A nanobody against a DUF3553 domain-containing protein from Chloroflexota

The starting design was a 125-residue nanobody, modelled against a DUF3553 domain-containing protein from Chloroflexota with both its CDR loops and its framework lying on the target's strands and adjoining loops. All structures and binding effects described here came from computation, and none was measured. Residues are numbered sequentially along each chain, rather than by an antibody scheme.

Target sequence: MEAAVTSRLPQPNSTAEPPRPAVRPSEPQFRTGQKVRHAKFGDGVVIESKLTGADEEVAVAFADYGIKKLAASMAKLEVLS

Starting nanobody: QVQLQESGGGTVQPGGSLKLSCSAAPEIFSSSLYIGWFRQAPGQEREFVAGILLTATEIYYADSVKGRFTISRDNAMNAVYLQMNSVKAEDTAVYYCAALNKEGYRRGENGILYWGQGTQVTVSS

Here is the predicted structure of the unmutated complex.
């Protein structure tokens, strides 16, 4: 556990664990109309997002790349608004 | 200063028709890759309705509106339209258009998402 988790302070360093969404979420983490950013495709708008069992399929309209369907667990989408 | 303007909203009877327009400034329209319609009813999350990918003339509809709504574009008028036919009470919402623009930006920005102010559609007898 855990206690190391509560030594919340002076480890100003290694809180950089990215959360891996690896389980069956109860609702999508991306929502229609959000502006998102992808490292390769740039900025886009979420058209649809749907749960696909253990993951989420996000359809995004990107300015330079058109519409892409991406797996949320792989795409590393950042919500901008 | 309005970059996108929706119009055509109003009250319509179930089974009726209504046509919405999304007008944009010429520079926004000419460099947009995607123009789409979204809607939001009170107490509900925003929902995609229909969209058009301008570079390939690809059109997408939400399942809930397929066969009833038609999206189209008019390049001369810098407008995109949403023809709503066979409307149902569940279509009551504020309808927004959005444009994802490609080249209205400086280096480092891949797109600018413009939203209109919204137009109310009310389906009631």
């Amino acid at each position: 556990m855990e206690a190391a988790v509560t030594s919340r302070l002076p480890q100003p360093n290694s809180t950089a664990e990215p959360p891996r969404p690896a389980v069956r979420p109860s609702e999508p983490q991306f929502r229609t109309g959000q502006k998102v950013r992808h490292a390769k495709f740039g900025d886009g708008v979420v058209i649809e997002s749907k749960l696909t069992g253990a993951d989420e399929e996000v359809a995004v309209a990107f300015a330079d790349y058109g519409i892409k369907k991406l797996a949320a667990s792989m795409a590393k989408l950042e919500v901008l608004s | 200063q309005v970059q996108l303007q929706e119009s055509g909203g109003g009250t319509v009877q179930p089974g009726g028709s209504l046509k919405l327009s999304c007008s944009a400034a010429p520079e926004i329209f000419s460099s947009s890759l995607y123009i789409g319609w979204f809607r939001q009813a009170p107490g509900q999350e925003r929902e995609f309705v229909a969209g058009i990918l301008l570079t390939a003339t690809e059109i997408y509809y939400a399942d809930s509106v397929k066969g009833r709504f038609t999206i189209s574009r008019d390049n001369a008028m810098n407008a995109v339209y949403l023809q709503m036919n066979s409307v149902k009470a569940e279509d009551t919402a504020v309808y927004y258009c959005a444009a994802l623009n490609k080249e209205g930006y400086r280096r480092g920005e891949n797109g600018i998402l413009y939203w209109g102010q919204g137009t109310q559609v009310t389906v009631s007898s």

The binder's Tyr34, Phe48, Leu53, Tyr60, Leu100 and Leu113 covered a largely nonpolar patch that included the target's Val45, Ile47, Ala61 and Ile67. Around it, binder Phe38 and Trp115 met target Thr32 and Gly33, while salt bridges joined binder Glu45 to target Arg31 and binder Lys102 to target Asp64. Each variant was made from, and compared with, the best design so far, called the reference. All mutations were in the binder.

The first variant, L53F, replaced a CDR2 leucine that rested on target Gly66. This mutation within the binding region was predicted to disfavor binding. The variant could not be placed on the target with confidence, so no contacts were available to explain the loss.

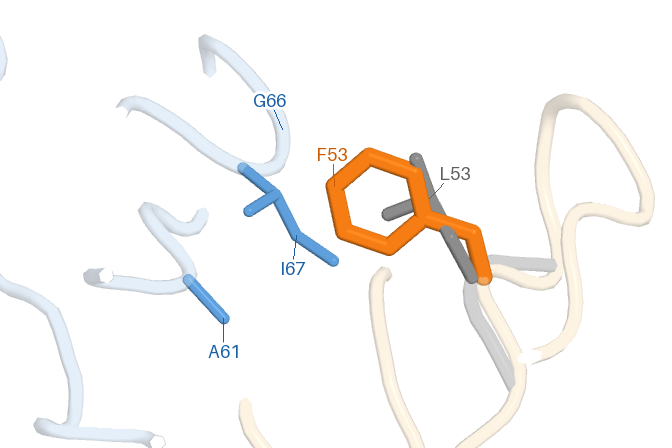
L53F laid onto the earlier pose near target Ala61, Gly66 and Ile67, with the old side chain gray, the new one orange and target residues blue. These views use one predicted model apiece and draw its polar contacts as dashes; the discussion ignores those that don't recur across predictions.

N110I changed a CDR3 asparagine that only grazed target Asp43. The prediction was that it likely disfavored complex formation, and no reliable pose emerged. A branched hydrocarbon may be a poor neighbor for a carboxylate, since it offers no side-chain hydrogen bond.

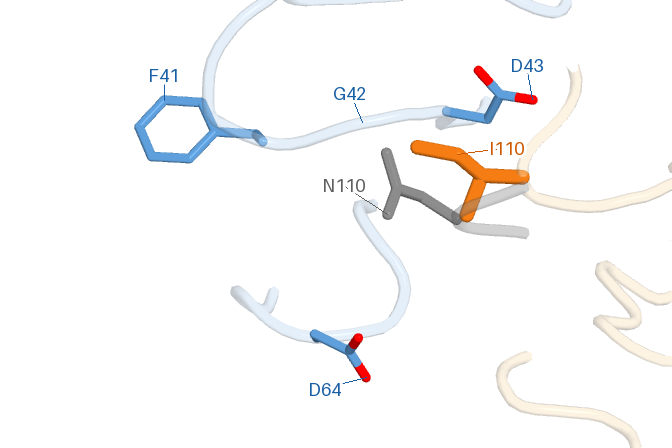
N110I with target Phe41, Gly42, Asp43 and Asp64.

L100K/L113F altered two CDR3 leucines. Leu100 lay against target Gly44, Ala61, Phe62 and Ala63, and Leu113 against target Lys35 and Val45. In the modelling, this binder underperformed the reference and lacked a well-defined placement. Burying a charge or accommodating a ring could each have been costly, but their effects could not be separated.

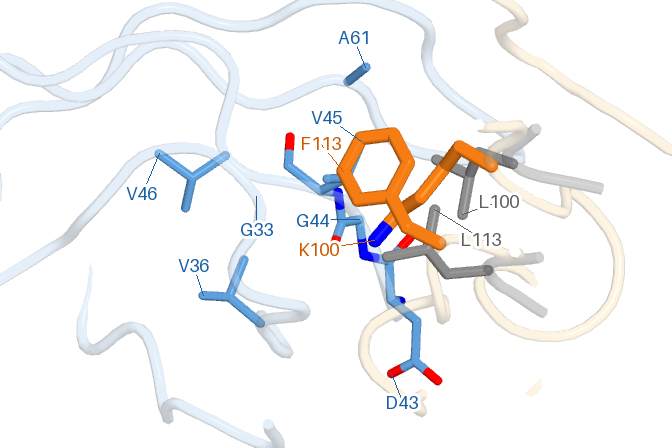
L100K/L113F laid onto the earlier pose, with target Gly33, Gly44, Val45 and Ala61.

Y34F/L100N removed the hydroxyl from a CDR1 tyrosine touching target Val45, Ile47 and Ala61, and put an amide in place of Leu100. Together the mutations had a roughly neutral predicted influence on binding, and neither was kept. The pose shifted, leaving Phe34 on target Ile47 and Asn100 just brushing Val45. Binder Lys102 lost its salt bridge, while binder Leu33 gained target Ala61 and Phe62 and binder Phe48 reached target Glu48. These gains may have offset the losses.

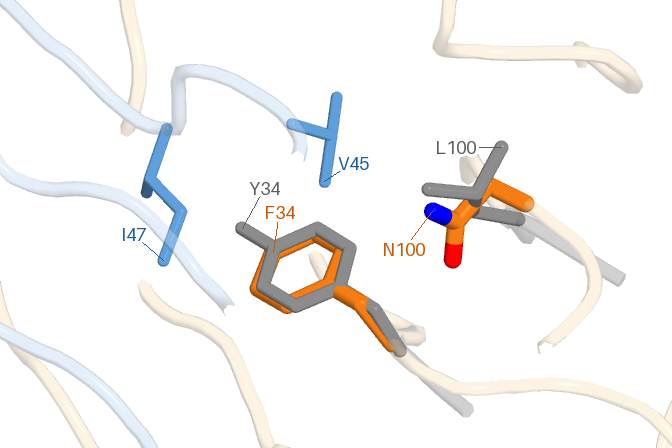
Y34F/L100N near target Val45 and Ile47, with the old binder laid onto the new pose.

E109W put a large aromatic group at a CDR3 position where glutamate had no persistent target contact. It was computed to disfavor complex formation, and the binding arrangement became uncertain. The contacts gave no explanation for this.

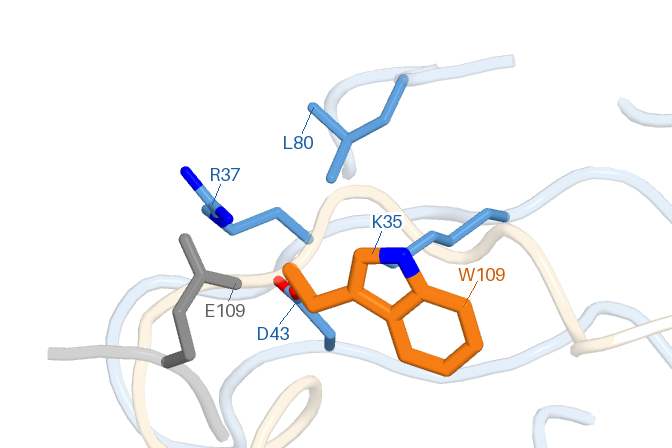
E109W laid onto the earlier pose, with target Lys35, Arg37 and Asp43.

Y60S shortened the CDR2 residue that leaned on target Ile67. The resulting binder was predicted to underperform the reference, with no dependable pose. Serine was probably too small to cover the isoleucine as the tyrosine ring had.

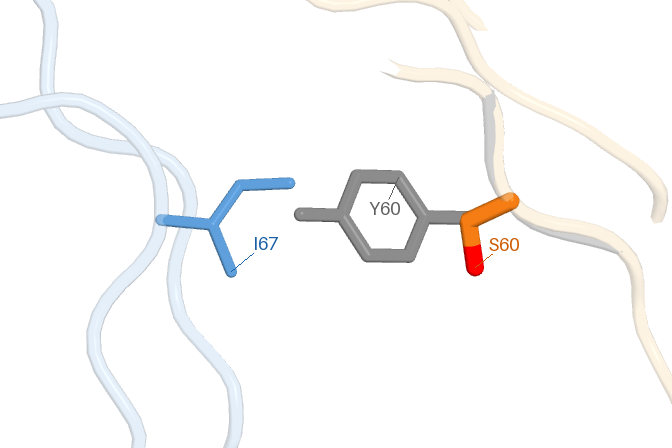
Y60S laid onto the earlier pose beside target Ile67.

L113I exchanged the leucine on target Lys35 and Val45 for its isomer. The mutation disfavored binding in the prediction, and the complex could not be modelled confidently. Isoleucine is similarly hydrophobic but branches closer to the backbone, which suggested that shape mattered here.

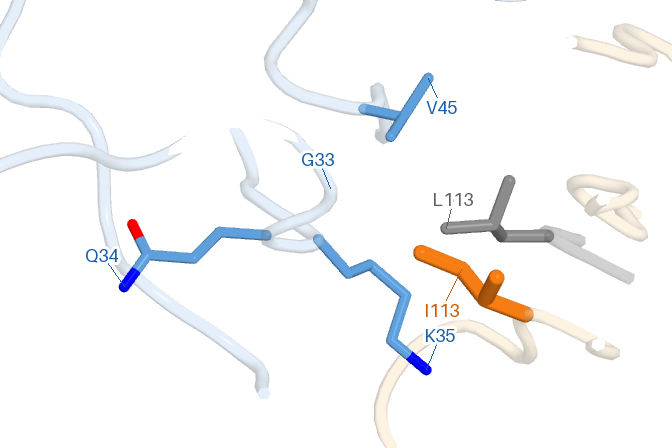
L113I with target Gly33, Gln34, Lys35 and Val45.

L100Y introduced a phenol ring where leucine met the target's Gly44 and the stretch from Ala61 to Ala63. Modelling indicated that it likely disfavored complex formation, and yielded no convincing placement. A surface of glycine and alanine lets a partner approach the backbone closely, and a rigid ring may have fitted that space less well.

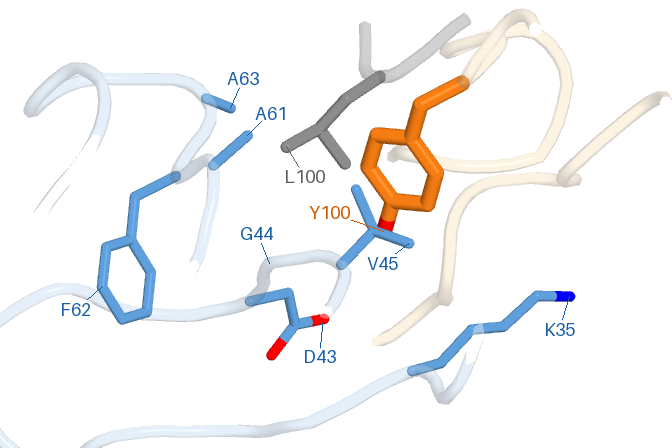
L100Y with target Gly44, Val45, Ala61, Phe62 and Ala63.

E103G removed a CDR3 side chain that had no lasting contact with the target. This binder was predicted to outperform the reference and took its place. Gly103 made no steady contact either, and binder Leu100 lost its hold on target Phe62, so the contacts did not account for the gain. Greater loop freedom, or one less negative charge approaching the target's Asp43 and Asp64, were possible causes.

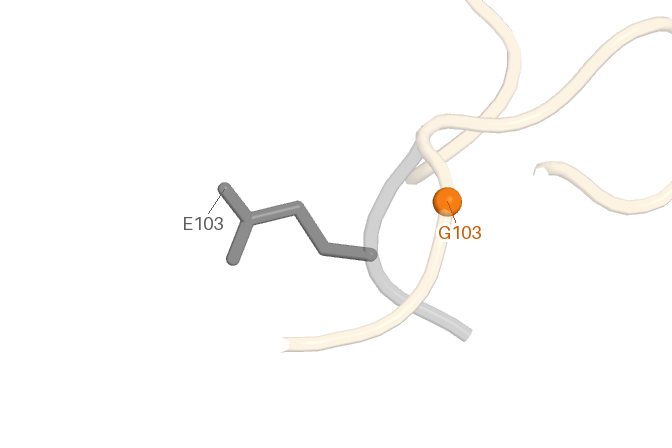
E103G, with the old binder laid onto the new pose and no target residue close enough to be drawn.

R107E, made with Gly103 in place, reversed the charge of another CDR3 residue lacking a stable target contact. Its computed influence on binding was about neutral, and it was not carried forward. Glu107 also stayed clear of the target, which probably explained the tolerance.

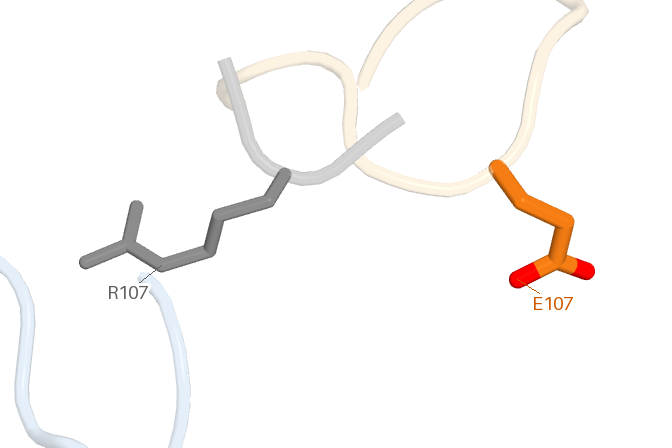
R107E, with the old binder laid onto the new pose and no target residue within drawing range.

L100S trimmed the leucine that, in this reference, sat on target Gly44. It was expected to disfavor complex formation. The pose moved, and Ser100 made only glancing contact with target Val45. Binder Glu58 gained packing and a hydrogen bond to the backbone at target Ile67, and binder Phe48 reached target Glu48. However, binder Tyr34 left Val45, and the backbone of binder Gly111 lost its hydrogen bond to target Lys35. As with the asparagine variant, the shift suggested that leucine helped to set the binder's position.

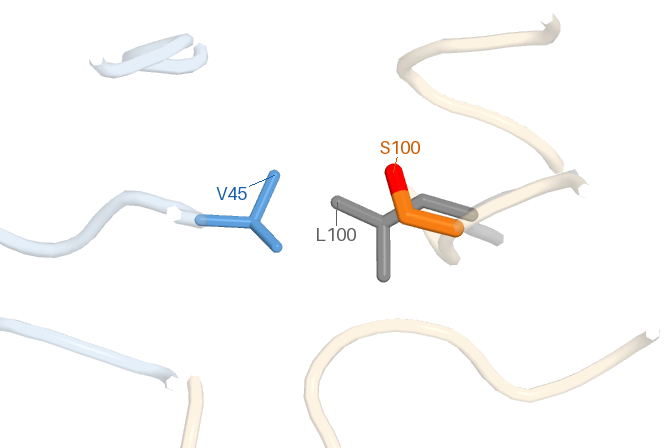
L100S near target Val45, with the old binder laid onto the new pose.

L53F was then tried on the reference carrying E103G, where Leu53 still touched target Gly66. The binder was predicted to outperform the reference by a wide margin and became the new reference. Phe53 spread across target Ala61, Gly66 and Ile67, binder Phe38 gained target Val45, and a like-charge approach between binder Glu45 and target Glu27 disappeared. The flat ring plausibly covered nonpolar surface that leucine had left open. Since the same mutation had fared worse in the starting design, its benefit apparently depended on E103G, although the contacts did not reveal why.

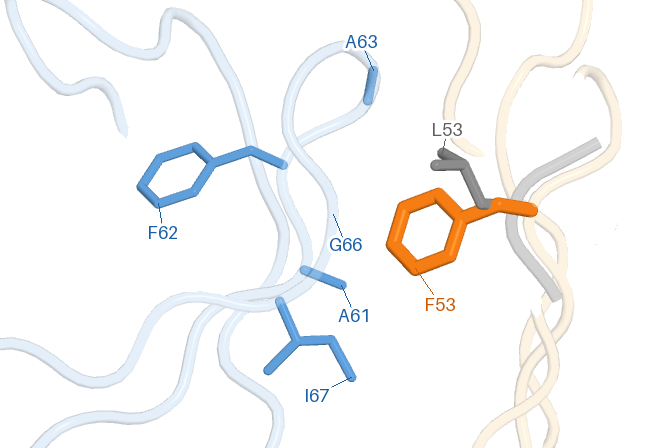
L53F with target Ala61, Phe62, Ala63, Gly66 and Ile67.

L100P/K102L replaced the leucine now touching target Gly44 and Ala63, along with the lysine paired with target Asp64. These mutations were predicted to disfavor binding strongly, and no trustworthy pose remained. Proline could have distorted the base of CDR3, and leucine could not form the salt bridge, but neither change was tested alone.

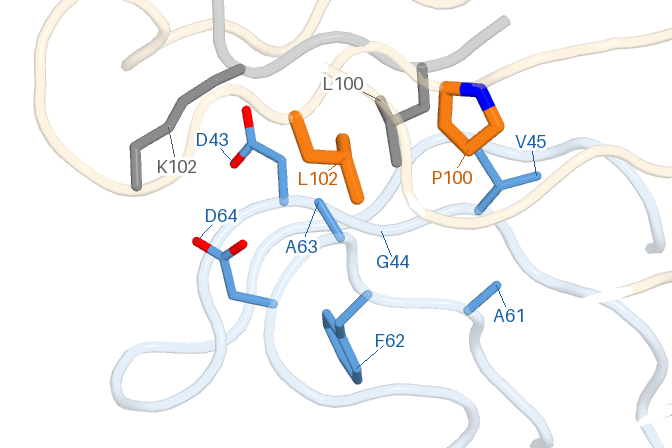
L100P/K102L with target Gly44, Ala61, Ala63 and Asp64.

L113R placed a positive charge where leucine lay on target Lys35 and Val45. The computed effect on complex formation was strongly unfavorable, and the binder's placement was unresolved. Arginine probably lost the close fit of leucine while bringing a like charge toward the target's lysine.

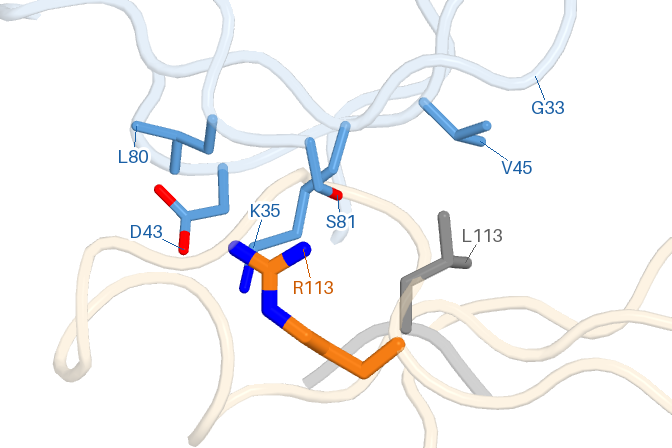
L113R laid onto the earlier pose, with target Gly33, Lys35, Asp43 and Val45.

Y34F/G111N changed the tyrosine on target Val45 and Ala61, and the CDR3 glycine whose backbone hydrogen-bonded to target Lys35 and Asp43. In the prediction this binder outperformed the reference, and both mutations were carried forward. Phe34 kept the tyrosine's partners, while Asn111 preserved the backbone bonds and added packing on Asp43. Binder Asn110 lost contact with target Arg37. Removing a hydroxyl from a nonpolar patch and adding contact at its polar edge could each have helped, so the credit belonged to the pair.

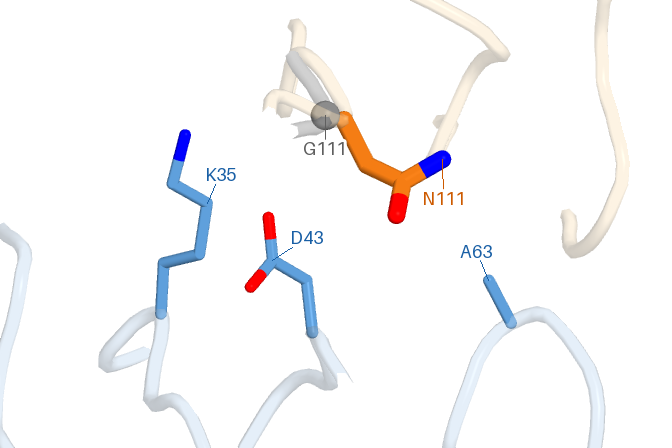
G111N with target Lys35, Asp43 and Ala63.

Y60N/L113F exchanged the tyrosine covering target Ile67 for an amide, and the leucine on target Lys35 and Val45 for a ring. The pair was predicted to disfavor binding strongly and gave no secure pose. Either could have been responsible, since both positions had already proved sensitive to single mutations.

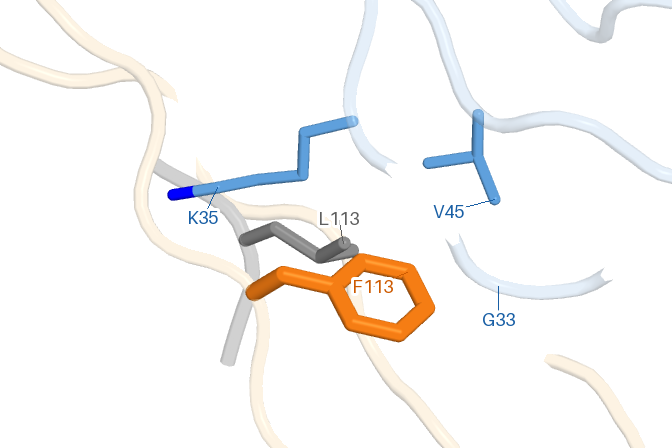
L113F with target Gly33, Lys35 and Val45.

E109R reversed the charge of a glutamate that now lightly touched target Arg37 and Asp43. According to the modelling, it likely left complex formation about unaffected, and it was not retained. Arg109 lay against Arg37, bringing like charges together, while binder Asn110 gained a hydrogen bond to that same residue. The added contacts and the repulsion may have cancelled.

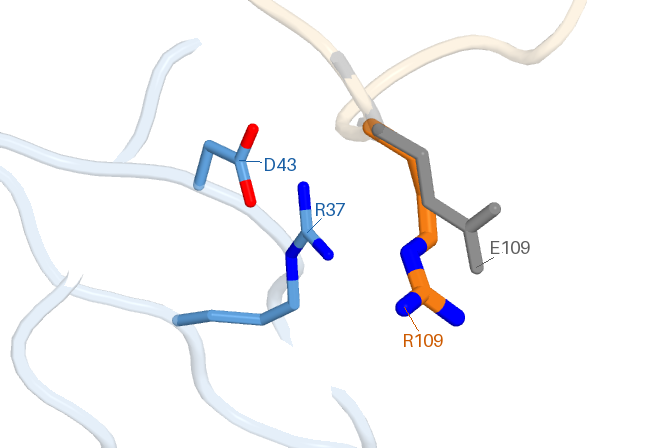
E109R with target Arg37 and Asp43.

L100F/L113I kept both CDR3 positions hydrophobic, replacing the leucine on target Gly44 and Ala63 and the one on target Lys35 and Val45. This binder was predicted to fall far short of the reference. The new side chains retained those partners, and Phe100 also reached target Asp43. In the framework, however, Phe38 lost target Ile47 and Arg46 lost target Thr32. The altered shapes may have kept the rest of the binder from seating fully, though the share of each mutation was unknown.

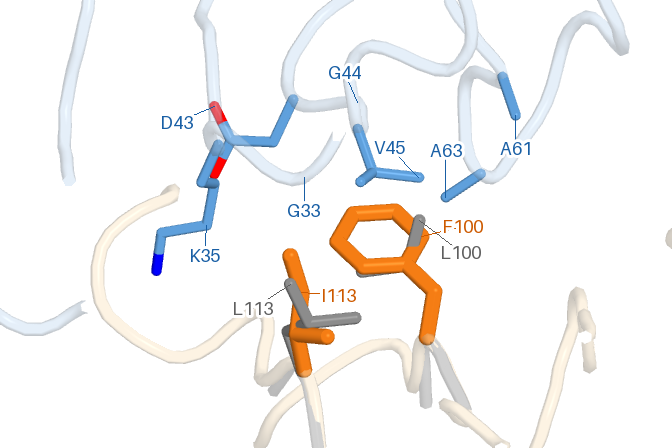
L100F/L113I near target Lys35, Asp43, Gly44, Val45 and Ala63, with the old binder laid onto the new pose.

F34D substituted a carboxylate for the ring on target Val45 and Ala61. The mutation strongly disfavored binding in the prediction. Asp34 only skimmed target Ala61, Phe62 and Ala63, and binder Phe38, Arg46 and Phe53 lost target Ile47, Thr32 and Gly66, respectively. Binder Lys102 regained its salt bridge with target Asp64, but this did not compensate. A short, charged side chain probably left the nonpolar patch poorly covered and was costly to strip of water.

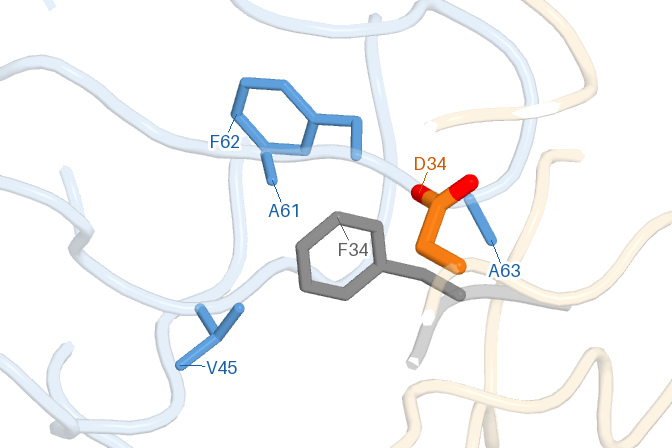
F34D with target Val45, Ala61, Phe62 and Ala63.

The best design overall carried Y34F/L53F/E103G/G111N. It was predicted to bind far better than the starting nanobody, and its interface was modelled with confidence.

Final nanobody: QVQLQESGGGTVQPGGSLKLSCSAAPEIFSSSLFIGWFRQAPGQEREFVAGIFLTATEIYYADSVKGRFTISRDNAMNAVYLQMNSVKAEDTAVYYCAALNKGGYRRGENNILYWGQGTQVTVSS

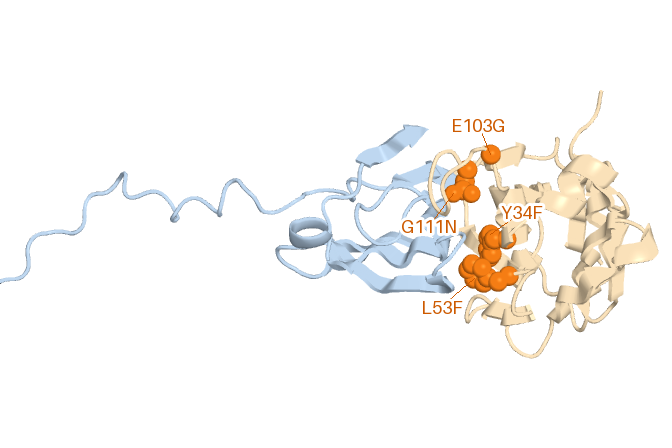
The whole final complex, with the target pale blue, the binder pale orange and the side chains that differ from the start as orange spheres.

The predictions favored broad aromatic cover of the target's nonpolar strand surface. Binder position 34 suited a ring over Val45 and Ala61, and position 60 a tyrosine on Ile67. Phenylalanine at 53 spanned Ala61, Gly66 and Ile67, but helped only with glycine at 103. Framework Phe38, Phe48 and Trp115, which were never varied, extended the cover to target Ile47, Thr32 and Gly33. In CDR3, leucine was favored at 100, against target Gly44 and Ala63, and at 113, against target Lys35 and Val45. No variant changing either leucine was predicted to improve binding.

At the polar edge, the favored design used the backbone of binder Gly108, Asn110 and Asn111 to hydrogen-bond with target Asp43, with further bonds to Lys35 and Asp64. Charge reversals at binder positions 107 and 109 made little predicted difference in the designs where they were tried. The predictions argued against a charge at 34 or 113, a small polar residue at 60, isoleucine at 110, tryptophan at 109, and reshaping either CDR3 leucine, even with another hydrophobic side chain.